The starting design was an antibody Fv modelled against an antibiotic biosynthesis monooxygenase from Chitinophaga.

Target: MIRIVKLTMDPARSAEFEALFATRQEAIRHYPGCSHLELWKDRSHIGVYFTYSIWDGQDSLDDYRHSPLFADVWAAIKGWFTGKPEAWSLDDRTPHLP

Starting Fv: VH: EVQLQQSGPELEKPGASVKISCKASGYTFTKYYMNWVKQSNGKSLEWIGNINPSGRGISYNQKFKGRATLTVDKSSSTAYMQLKSLTSEDSAVYYCARDGNSPVYLLYWGQGTTLTVSS VL: DIQMTQSPASLSASVGETVTITCRASKNIESNVAWYQQKQGKSPQLLVYNAKYLAEGVPSRFSGSGSGTQFSLKINSLQPEDFGSYYCQHDDFFVFTFGGGTKLEIK

Here is the predicted structure of the unmutated complex.
């Protein structure tokens, strides 16, 4: 299951957010059921970021979102938002070659 | 330890405006969104909107856009909700509520402020 | 816009009974549901978040379940202090929608 999260935050906090992500990314990446994690920055809109992660299912994502790790990250960043966070849980529909 | 203390009951006439306060204590005021909720007839709950005290993030329920105005005073850790052009349908209990550490819920609630709009 | 349809609107039950309150979302909302209890004359209090996790200090006789569009709050072995009103709520990252509420009364 692919999880995309869009975060829109104060451009003045961009460096602080990237520093926070750097300190948390290993713990999130190795959270049970997570198999991938990336951070993407919008090239044209400073303060706009996307996280790209892969989870083995909804239960694992829900367990992460309930965890102290998620609570710490969320508490640190939510005060920086200038727009509503958006999230998508997606199925990979890419055709695979035999 | 976290407390949200709201201003007292309000009695107003139709067409007037009212401003309800919510003083926060026991946490860092700028770290959490402040939400406002209307309770009509002791049962129906409607979200009015929220405000980010540290930034410019303000969101309104479309039903209240243009009538409700959310503000904060960081120096007194106080949030405000103003309603203008009051009608008898605005008679309700109004709550302030702070979010939790997860995005899904309202963790701490004020005691409520009763607004009566008499015809 | 997400609508939350809560049922029943009122419920009478005796102490010791088990009751279930349901909430249906108009779209798939994953597990983004909270449940609140409101005792008469008091503010709402959080019971359940993320559909199934109990808030601090909530007794284990309460349980939440569901995902997608169908959600339930179950109260096993009702106690006198459990009577009051119950609300489901959906959060779309700072946009909150409440169900219509369920009044739970002693029989």
């Amino acid at each position: 299951m692919i999880r995309i999260v869009k975060l829109t935050m104060d451009p003045a906090r961009s460096a602080e957010f990237e520093a926070l992500f750097a300190t948390r990314q290993e713990a999130i990446r190795h959270y049970p059921g997570c198999s991938h994690l990336e951070l993407w920055k919008d090239r044209s809109h400073i303060g706009v970021y996307f996280t790209y992660s892969i989870w083995d299912g909804q239960d694992s994502l829900d367990d992460y979102r309930h965890s102290p790790l998620f609570a710490d990250v969320w508490a640190a960043i939510k005060g920086w938002f200038t727009g509503k966070p958006e999230a998508w849980s997606l199925d990979d529909r890419t055709p695979h070659l035999p | 330890e976290v407390q949200l203390q709201q201003s007292g009951p309000e009695l107003e006439k139709p067409g007037a405006s009212v401003k309800i306060s919510c003083k926060a204590s026991g946490y860092t005021f700028t770290k959490y969104y402040m939400n406002w909720v209307k309770q009509s007839n002791g049962k129906s709950l409607e979200w009015i909107g929220n405000i980010n005290p540290s930034g410019r993030g303000i969101s309104y329920n479309q039903k209240f856009k243009g009538r409700a105005t959310l503000t904060v005073d960081k120096s007194s850790s106080t949030a405000y909700m103003q309603l203008k052009s009051l009608t008898s349908e605005d008679s309700a209990v109004y709550y302030c509520a702070r979010d939790g550490n997860s995005p899904v819920y309202l963790l701490y609630w004020g005691q409520g402020t009763t607004l009566t709009v008499s015809s | 816009d997400i609508q939350m349809t809560q049922s029943p609107a009122s419920l009478s039950a005796s102490v010791g009974e088990t009751v279930t309150i349901t909430c249906r979302a108009s779209k798939n909302i994953e597990s983004n549901v909270a449940w609140y209890q409101q005792k008469q004359g008091k503010s709402p209090q959080l019971l359940v978040y993320n559909a199934k996790y109990l808030a601090e200090g909530v007794p284990s006789r309460f349980s939440g379940s569901g995902s997608g569009t169908q959600f339930s709050l179950k109260i096993n072995s009702l106690q006198p202090e459990d009577f009051g009103s119950y609300y489901c709520q959906h959060d779309d990252f700072f946009v909150f929608t409440f169900g219509g509420g369920t009044k739970l009364e002693i029989k």

All structures and binding changes here were computed, using a structure predictor's rating of the interface, and none was measured. Numbering is sequential along each chain; H: and L: mark the antibody's heavy and light chains, and unprefixed residues are the target's.

The Fv sat across a helical surface and the adjoining loop and strand. The light chain supplied a polar network, including a salt bridge from L:E30 to R3 and hydrogen bonds to D62, D63, R65 and H66, while L:F93 and L:F94 lay against W74 and P85. The heavy chain surrounded K78 with H:Y32, H:D99 and H:G100, and rested H:P103 on F70 and W74. Each step edited the best design so far, called the parent.

## Step 1: L:S31→A and L:N32→Q

L:S31→A with L:N32→Q, in CDR-L1, was predicted to weaken binding. The serine had hydrogen-bonded to D62 and the asparagine to R65. Alanine lacks the hydroxyl and glutamine holds its amide farther out, so either bond may have suffered, but the variant could not be placed reliably.

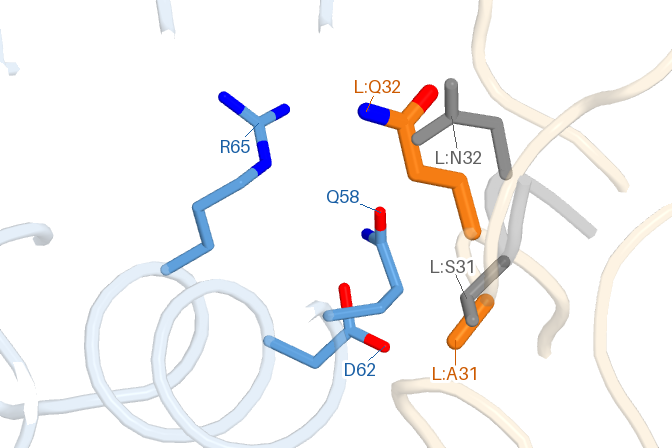
L:S31→A and L:N32→Q near Q58, D62 and R65, with old side chains gray, new ones orange and target residues blue. Here and below, any dashes link polar atoms that lie close in one sampled model; the text follows the consensus of the predictions, so the two can differ.

## Step 2: L:Y53→L and L:D92→E

The variant carrying L:Y53→L and L:D92→E was far inferior by the score. In CDR-L2, L:Y53 had hydrogen-bonded to D63 and leaned on H66, whereas L:D92 in CDR-L3 only grazed K84. Losing the tyrosine's ring and hydroxyl is a plausible cause, though no dependable structure emerged to confirm it.

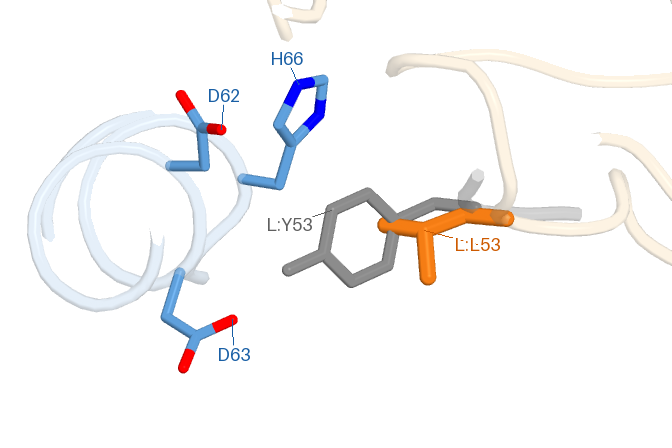
L:Y53→L beside D62, D63 and H66.

## Step 3: L:E30→R and L:Y49→N

L:E30→R plus the framework edit L:Y49→N was expected to reduce affinity sharply. The glutamate had paired with R3 and contacted Q58 and S89; the tyrosine had packed against and hydrogen-bonded to H66. The new binding mode was uncertain, but arginine would face a like charge, and asparagine offers much less packing surface.

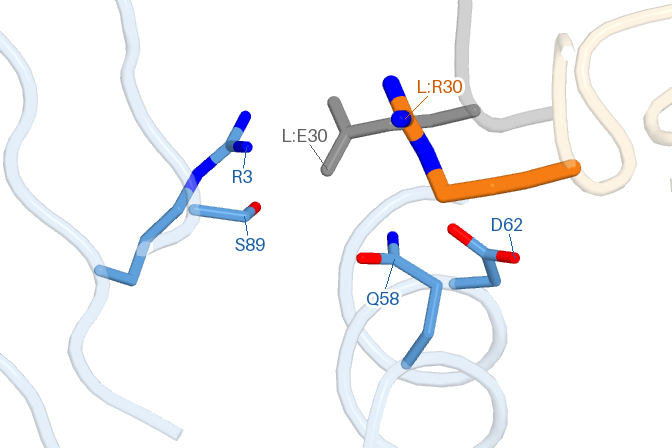
L:E30→R with R3, Q58, D62 and S89.

## Step 4: H:N101→Q

The predicted effect of H:N101→Q, in CDR-H3, was negative. Asparagine had brushed A71, W74, A75 and K78, while glutamine kept only a faint contact with A71. The longer side chain may have fitted this helix less well, although such light contacts explain little.

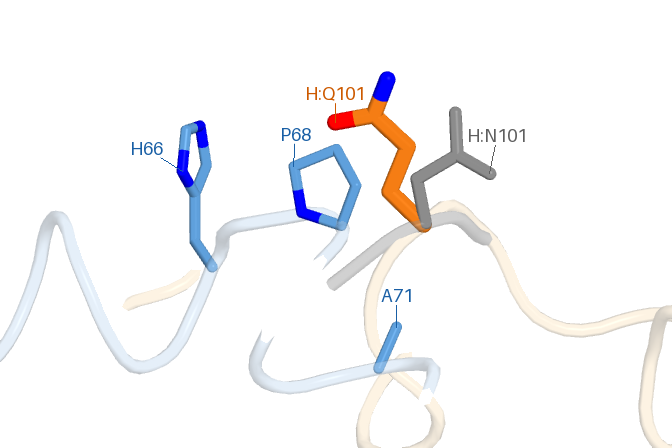
H:N101→Q near H66, P68 and A71, with the old binder laid onto the new pose.

## Step 5: H:T30→L and H:K31→R

Together, H:T30→L and H:K31→R were predicted to weaken binding greatly. These CDR-H1 residues had been peripheral, with threonine just reaching G79 and lysine skimming A75 and K78. Both replacements added bulk and the complex became uncertain, but the old contacts do not explain so large a loss.

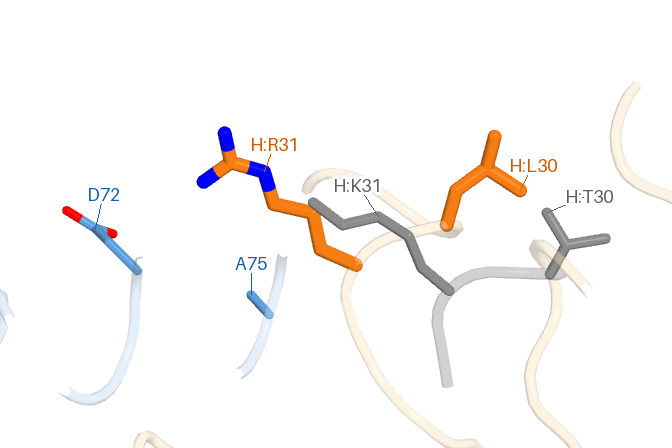
H:T30→L and H:K31→R alongside D72 and A75.

## Step 6: H:N52→Q and L:S31→L

Combining H:N52→Q with L:S31→L gave a design inferior by the score. In CDR-H2, hydrogen bonds to the backbone of G79 and F81 gave way to simple packing on G79, and leucine could not replace serine's bond to D62. Elsewhere, H:Y32 lost its packing on K78 and L:E30 its bond to S89. New CDR-L3 packing against F81, G83 and K84 apparently did not compensate.

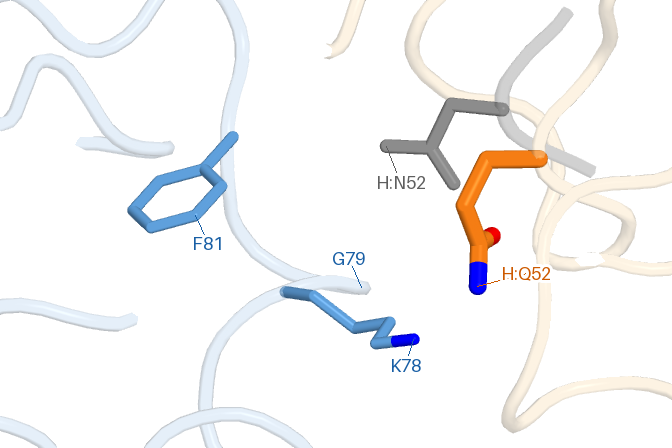
H:N52→Q next to K78, G79 and F81.

## Step 7: L:N32→T and L:Y53→S

L:N32→T and L:Y53→S had a strongly negative predicted effect. The parent's residues had engaged R65, D63 and H66. Both replacements can still form hydrogen bonds but may have been too short, and serine has no ring to lay against H66. Without a trustworthy pose, that remained an inference.

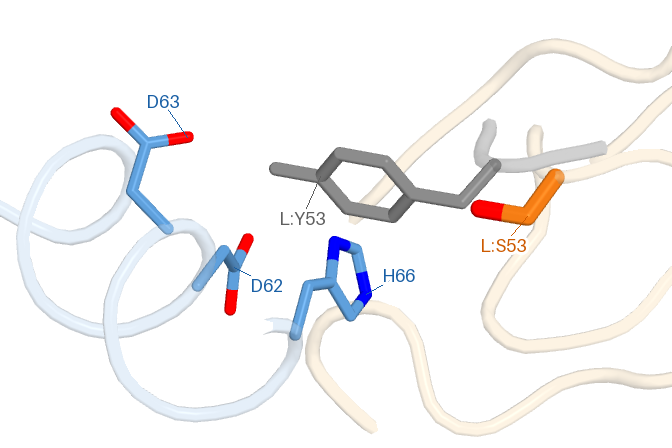
L:Y53→S with D62, D63 and H66.

## Step 8: H:R56→A

H:R56→A left predicted binding about unchanged, and the parent was retained. This CDR-H2 arginine had no consistent partner on the target, and alanine only grazed F81 and T82, so the long, charged side chain seemed dispensable.

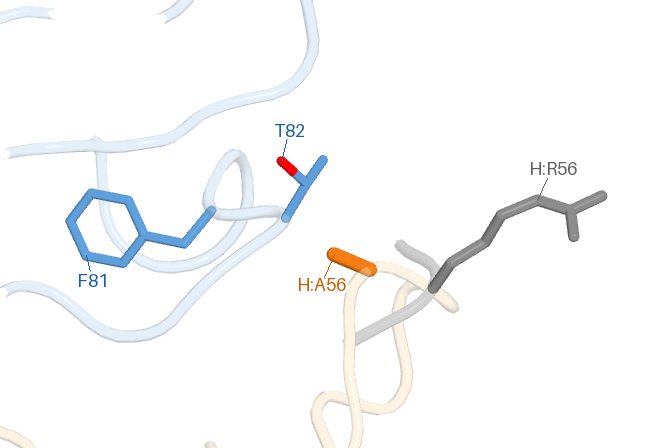
H:R56→A near F81 and T82.

## Step 9: H:R56→A and H:S102→T

H:R56→A paired with H:S102→T was expected to enhance affinity, and both edits entered the parent. In CDR-H3, serine had only skimmed R65, F70 and W74, while threonine, with its extra methyl group, packed against F70 and A71. The alanine made no lasting contact and had been neutral alone, so the gain probably came from threonine.

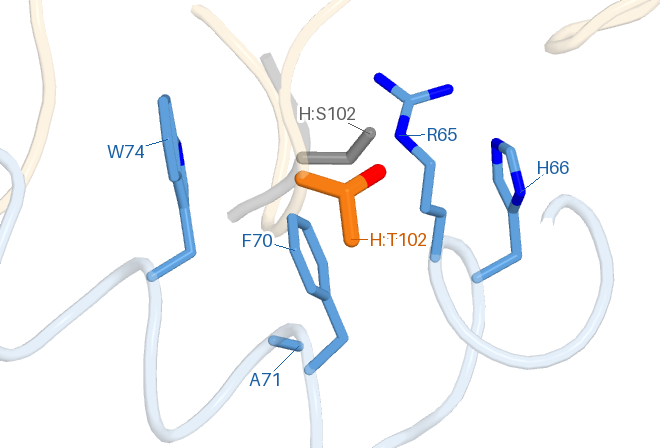
H:S102→T among R65, H66, F70, A71 and W74.

## Step 10: L:E30→Q and L:F94→K

Against the new parent, L:E30→Q with L:F94→K was far inferior by the score. Glutamine removed the charge that had paired with R3, and lysine put a charge where phenylalanine had nestled against W74, F81 and P85. Either could explain why the model found no convincing arrangement.

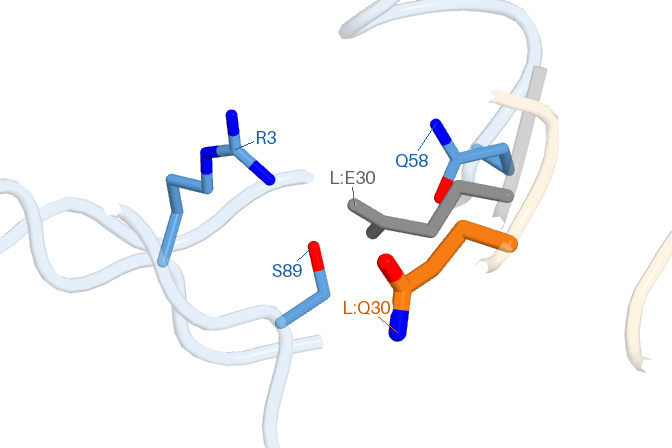
L:E30→Q beside R3, Q58 and S89.

## Step 11: L:N50→K and L:F94→Y

A large drop in affinity was expected from L:N50→K and L:F94→Y. In the parent, L:N50 hydrogen-bonded to R65, which would tend to repel lysine. Tyrosine kept the ring at L:94 but brought a hydroxyl to the nonpolar patch of W74, F81 and P85. The pose was too uncertain to separate these explanations.

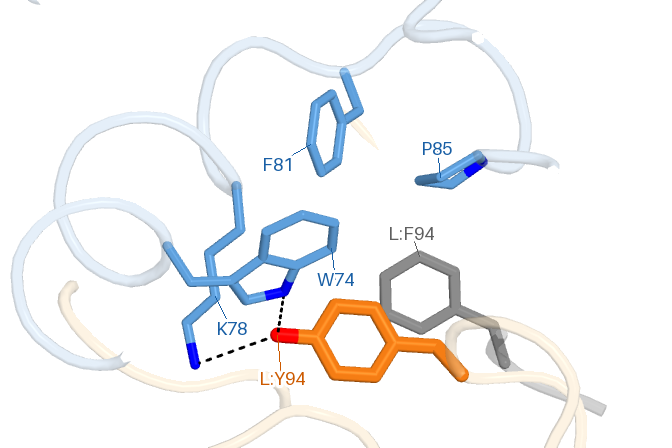
L:F94→Y with W74, K78, F81 and P85.

## Step 12: L:N32→E and L:F93→H

L:N32→E plus L:F93→H was predicted to weaken binding severely. The phenylalanine had covered W74 and the stretch from K84 to A87, a job that may suit the smaller, more polar histidine poorly. Glutamate complemented R65 in charge but was longer than the asparagine bonded there. No reliable placement was obtained.

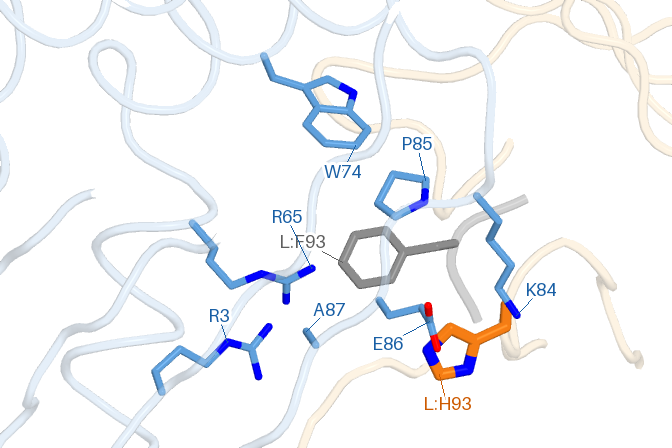
L:F93→H laid onto the earlier design's pose, with R3, R65, W74 and K84 to A87.

## Step 13: H:Y32→L and H:P103→L

For H:Y32→L with H:P103→L, the predicted effect was strongly negative. The tyrosine had lain against K78 and the proline against F70 and W74. Leucine is hydrophobic but reproduces neither a flat ring nor proline's backbone restraint, so shape may have mattered; the variant's own contacts were unresolved.

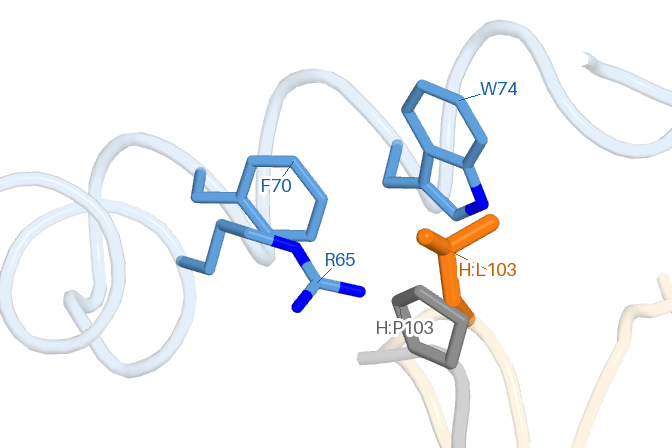
H:P103→L near R65, F70 and W74.

## Step 14: L:N32→D

L:N32→D was about level with the parent by the score and was not kept. The hydrogen bond to R65 became a salt bridge, and L:D92 gained packing on K84. Aspartate preserves asparagine's reach, and the cost of desolvating its charge may have offset the added attraction.

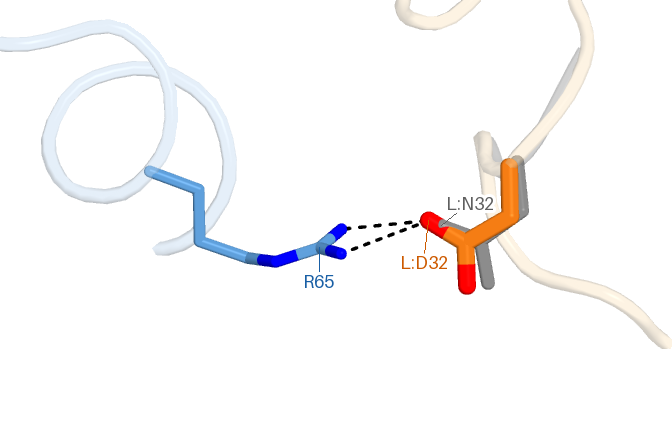
L:N32→D beside R65.

## Step 15: H:G57→F

H:G57→F was predicted to strengthen binding and was carried forward. Glycine had made no regular contact, whereas phenylalanine reached from CDR-H2 onto F81, T82, G83 and K84. The ring probably helped by covering loop surface that a residue without a side chain could not.

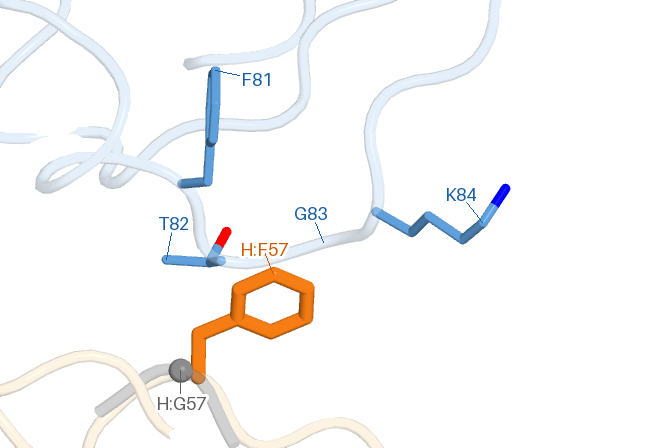
H:G57→F with F81, T82, G83 and K84.

## Step 16: H:T102→R and L:D92→E

H:T102→R with L:D92→E was superior by the score, and both were kept. Arginine preserved the packing on F70 and A71, extended it to H66, and hydrogen-bonded to the backbone of R65, H66 and S67. Its neighbour H:N101 settled against A75. Meanwhile L:D92, which had formed a salt bridge with K84 in this parent, became a glutamate with no stable contact. Arginine was therefore the likelier contributor, since its guanidinium suits backbone carbonyls at a helix end, but neither edit was tested alone.

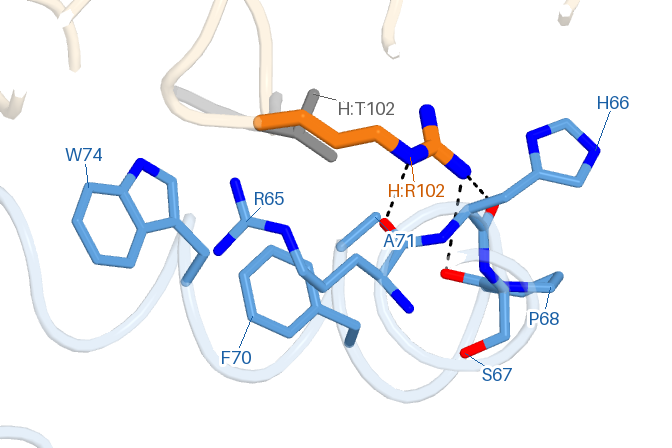
H:T102→R among R65, H66, S67, P68, F70, A71 and W74.

## The final design and what the target favors

The best design came from step 16 and was far superior to the start by the score, with a confidently predicted interface. It carried H:R56→A, H:G57→F, H:S102→R (by way of threonine) and L:D92→E.

Final Fv: VH: EVQLQQSGPELEKPGASVKISCKASGYTFTKYYMNWVKQSNGKSLEWIGNINPSGAFISYNQKFKGRATLTVDKSSSTAYMQLKSLTSEDSAVYYCARDGNRPVYLLYWGQGTTLTVSS VL: DIQMTQSPASLSASVGETVTITCRASKNIESNVAWYQQKQGKSPQLLVYNAKYLAEGVPSRFSGSGSGTQFSLKINSLQPEDFGSYYCQHDEFFVFTFGGGTKLEIK

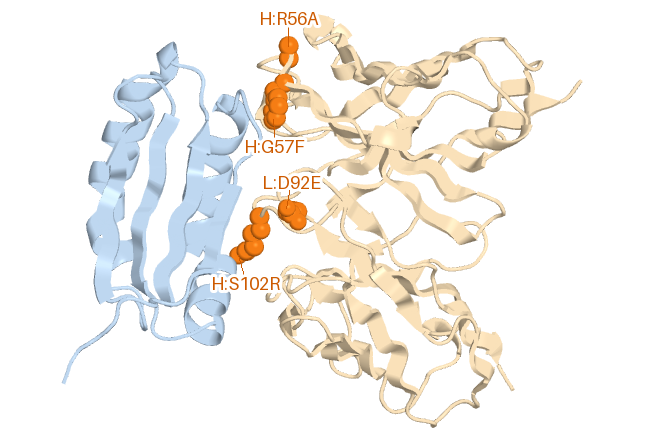
The whole final complex, with the target pale blue, the binder pale orange and side chains that differ from the start as orange spheres.

The predictions favored keeping the established contacts and building out from underused positions: an aromatic ring at H:57 against the F81 to K84 loop, and a side chain at H:102 that packs on F70 and A71, ideally also donating hydrogen bonds to the nearby backbone.

The favored core had an acid at L:30 for R3, short polar residues at L:31, L:32, L:50 and H:52, and tyrosines at L:49 and L:53 around H66. Phenylalanines at L:93 and L:94 and proline at H:103 covered the nonpolar surface around W74 and P85, while H:Y32 and H:D99 held K78.

The predictions argued against lengthening those short hydrogen-bonding residues, removing contacting rings or making them more polar, and placing positive charge at L:30 or L:50, opposite the side chains of R3 and R65. Those warnings came from paired edits, so they are less certain for any single position.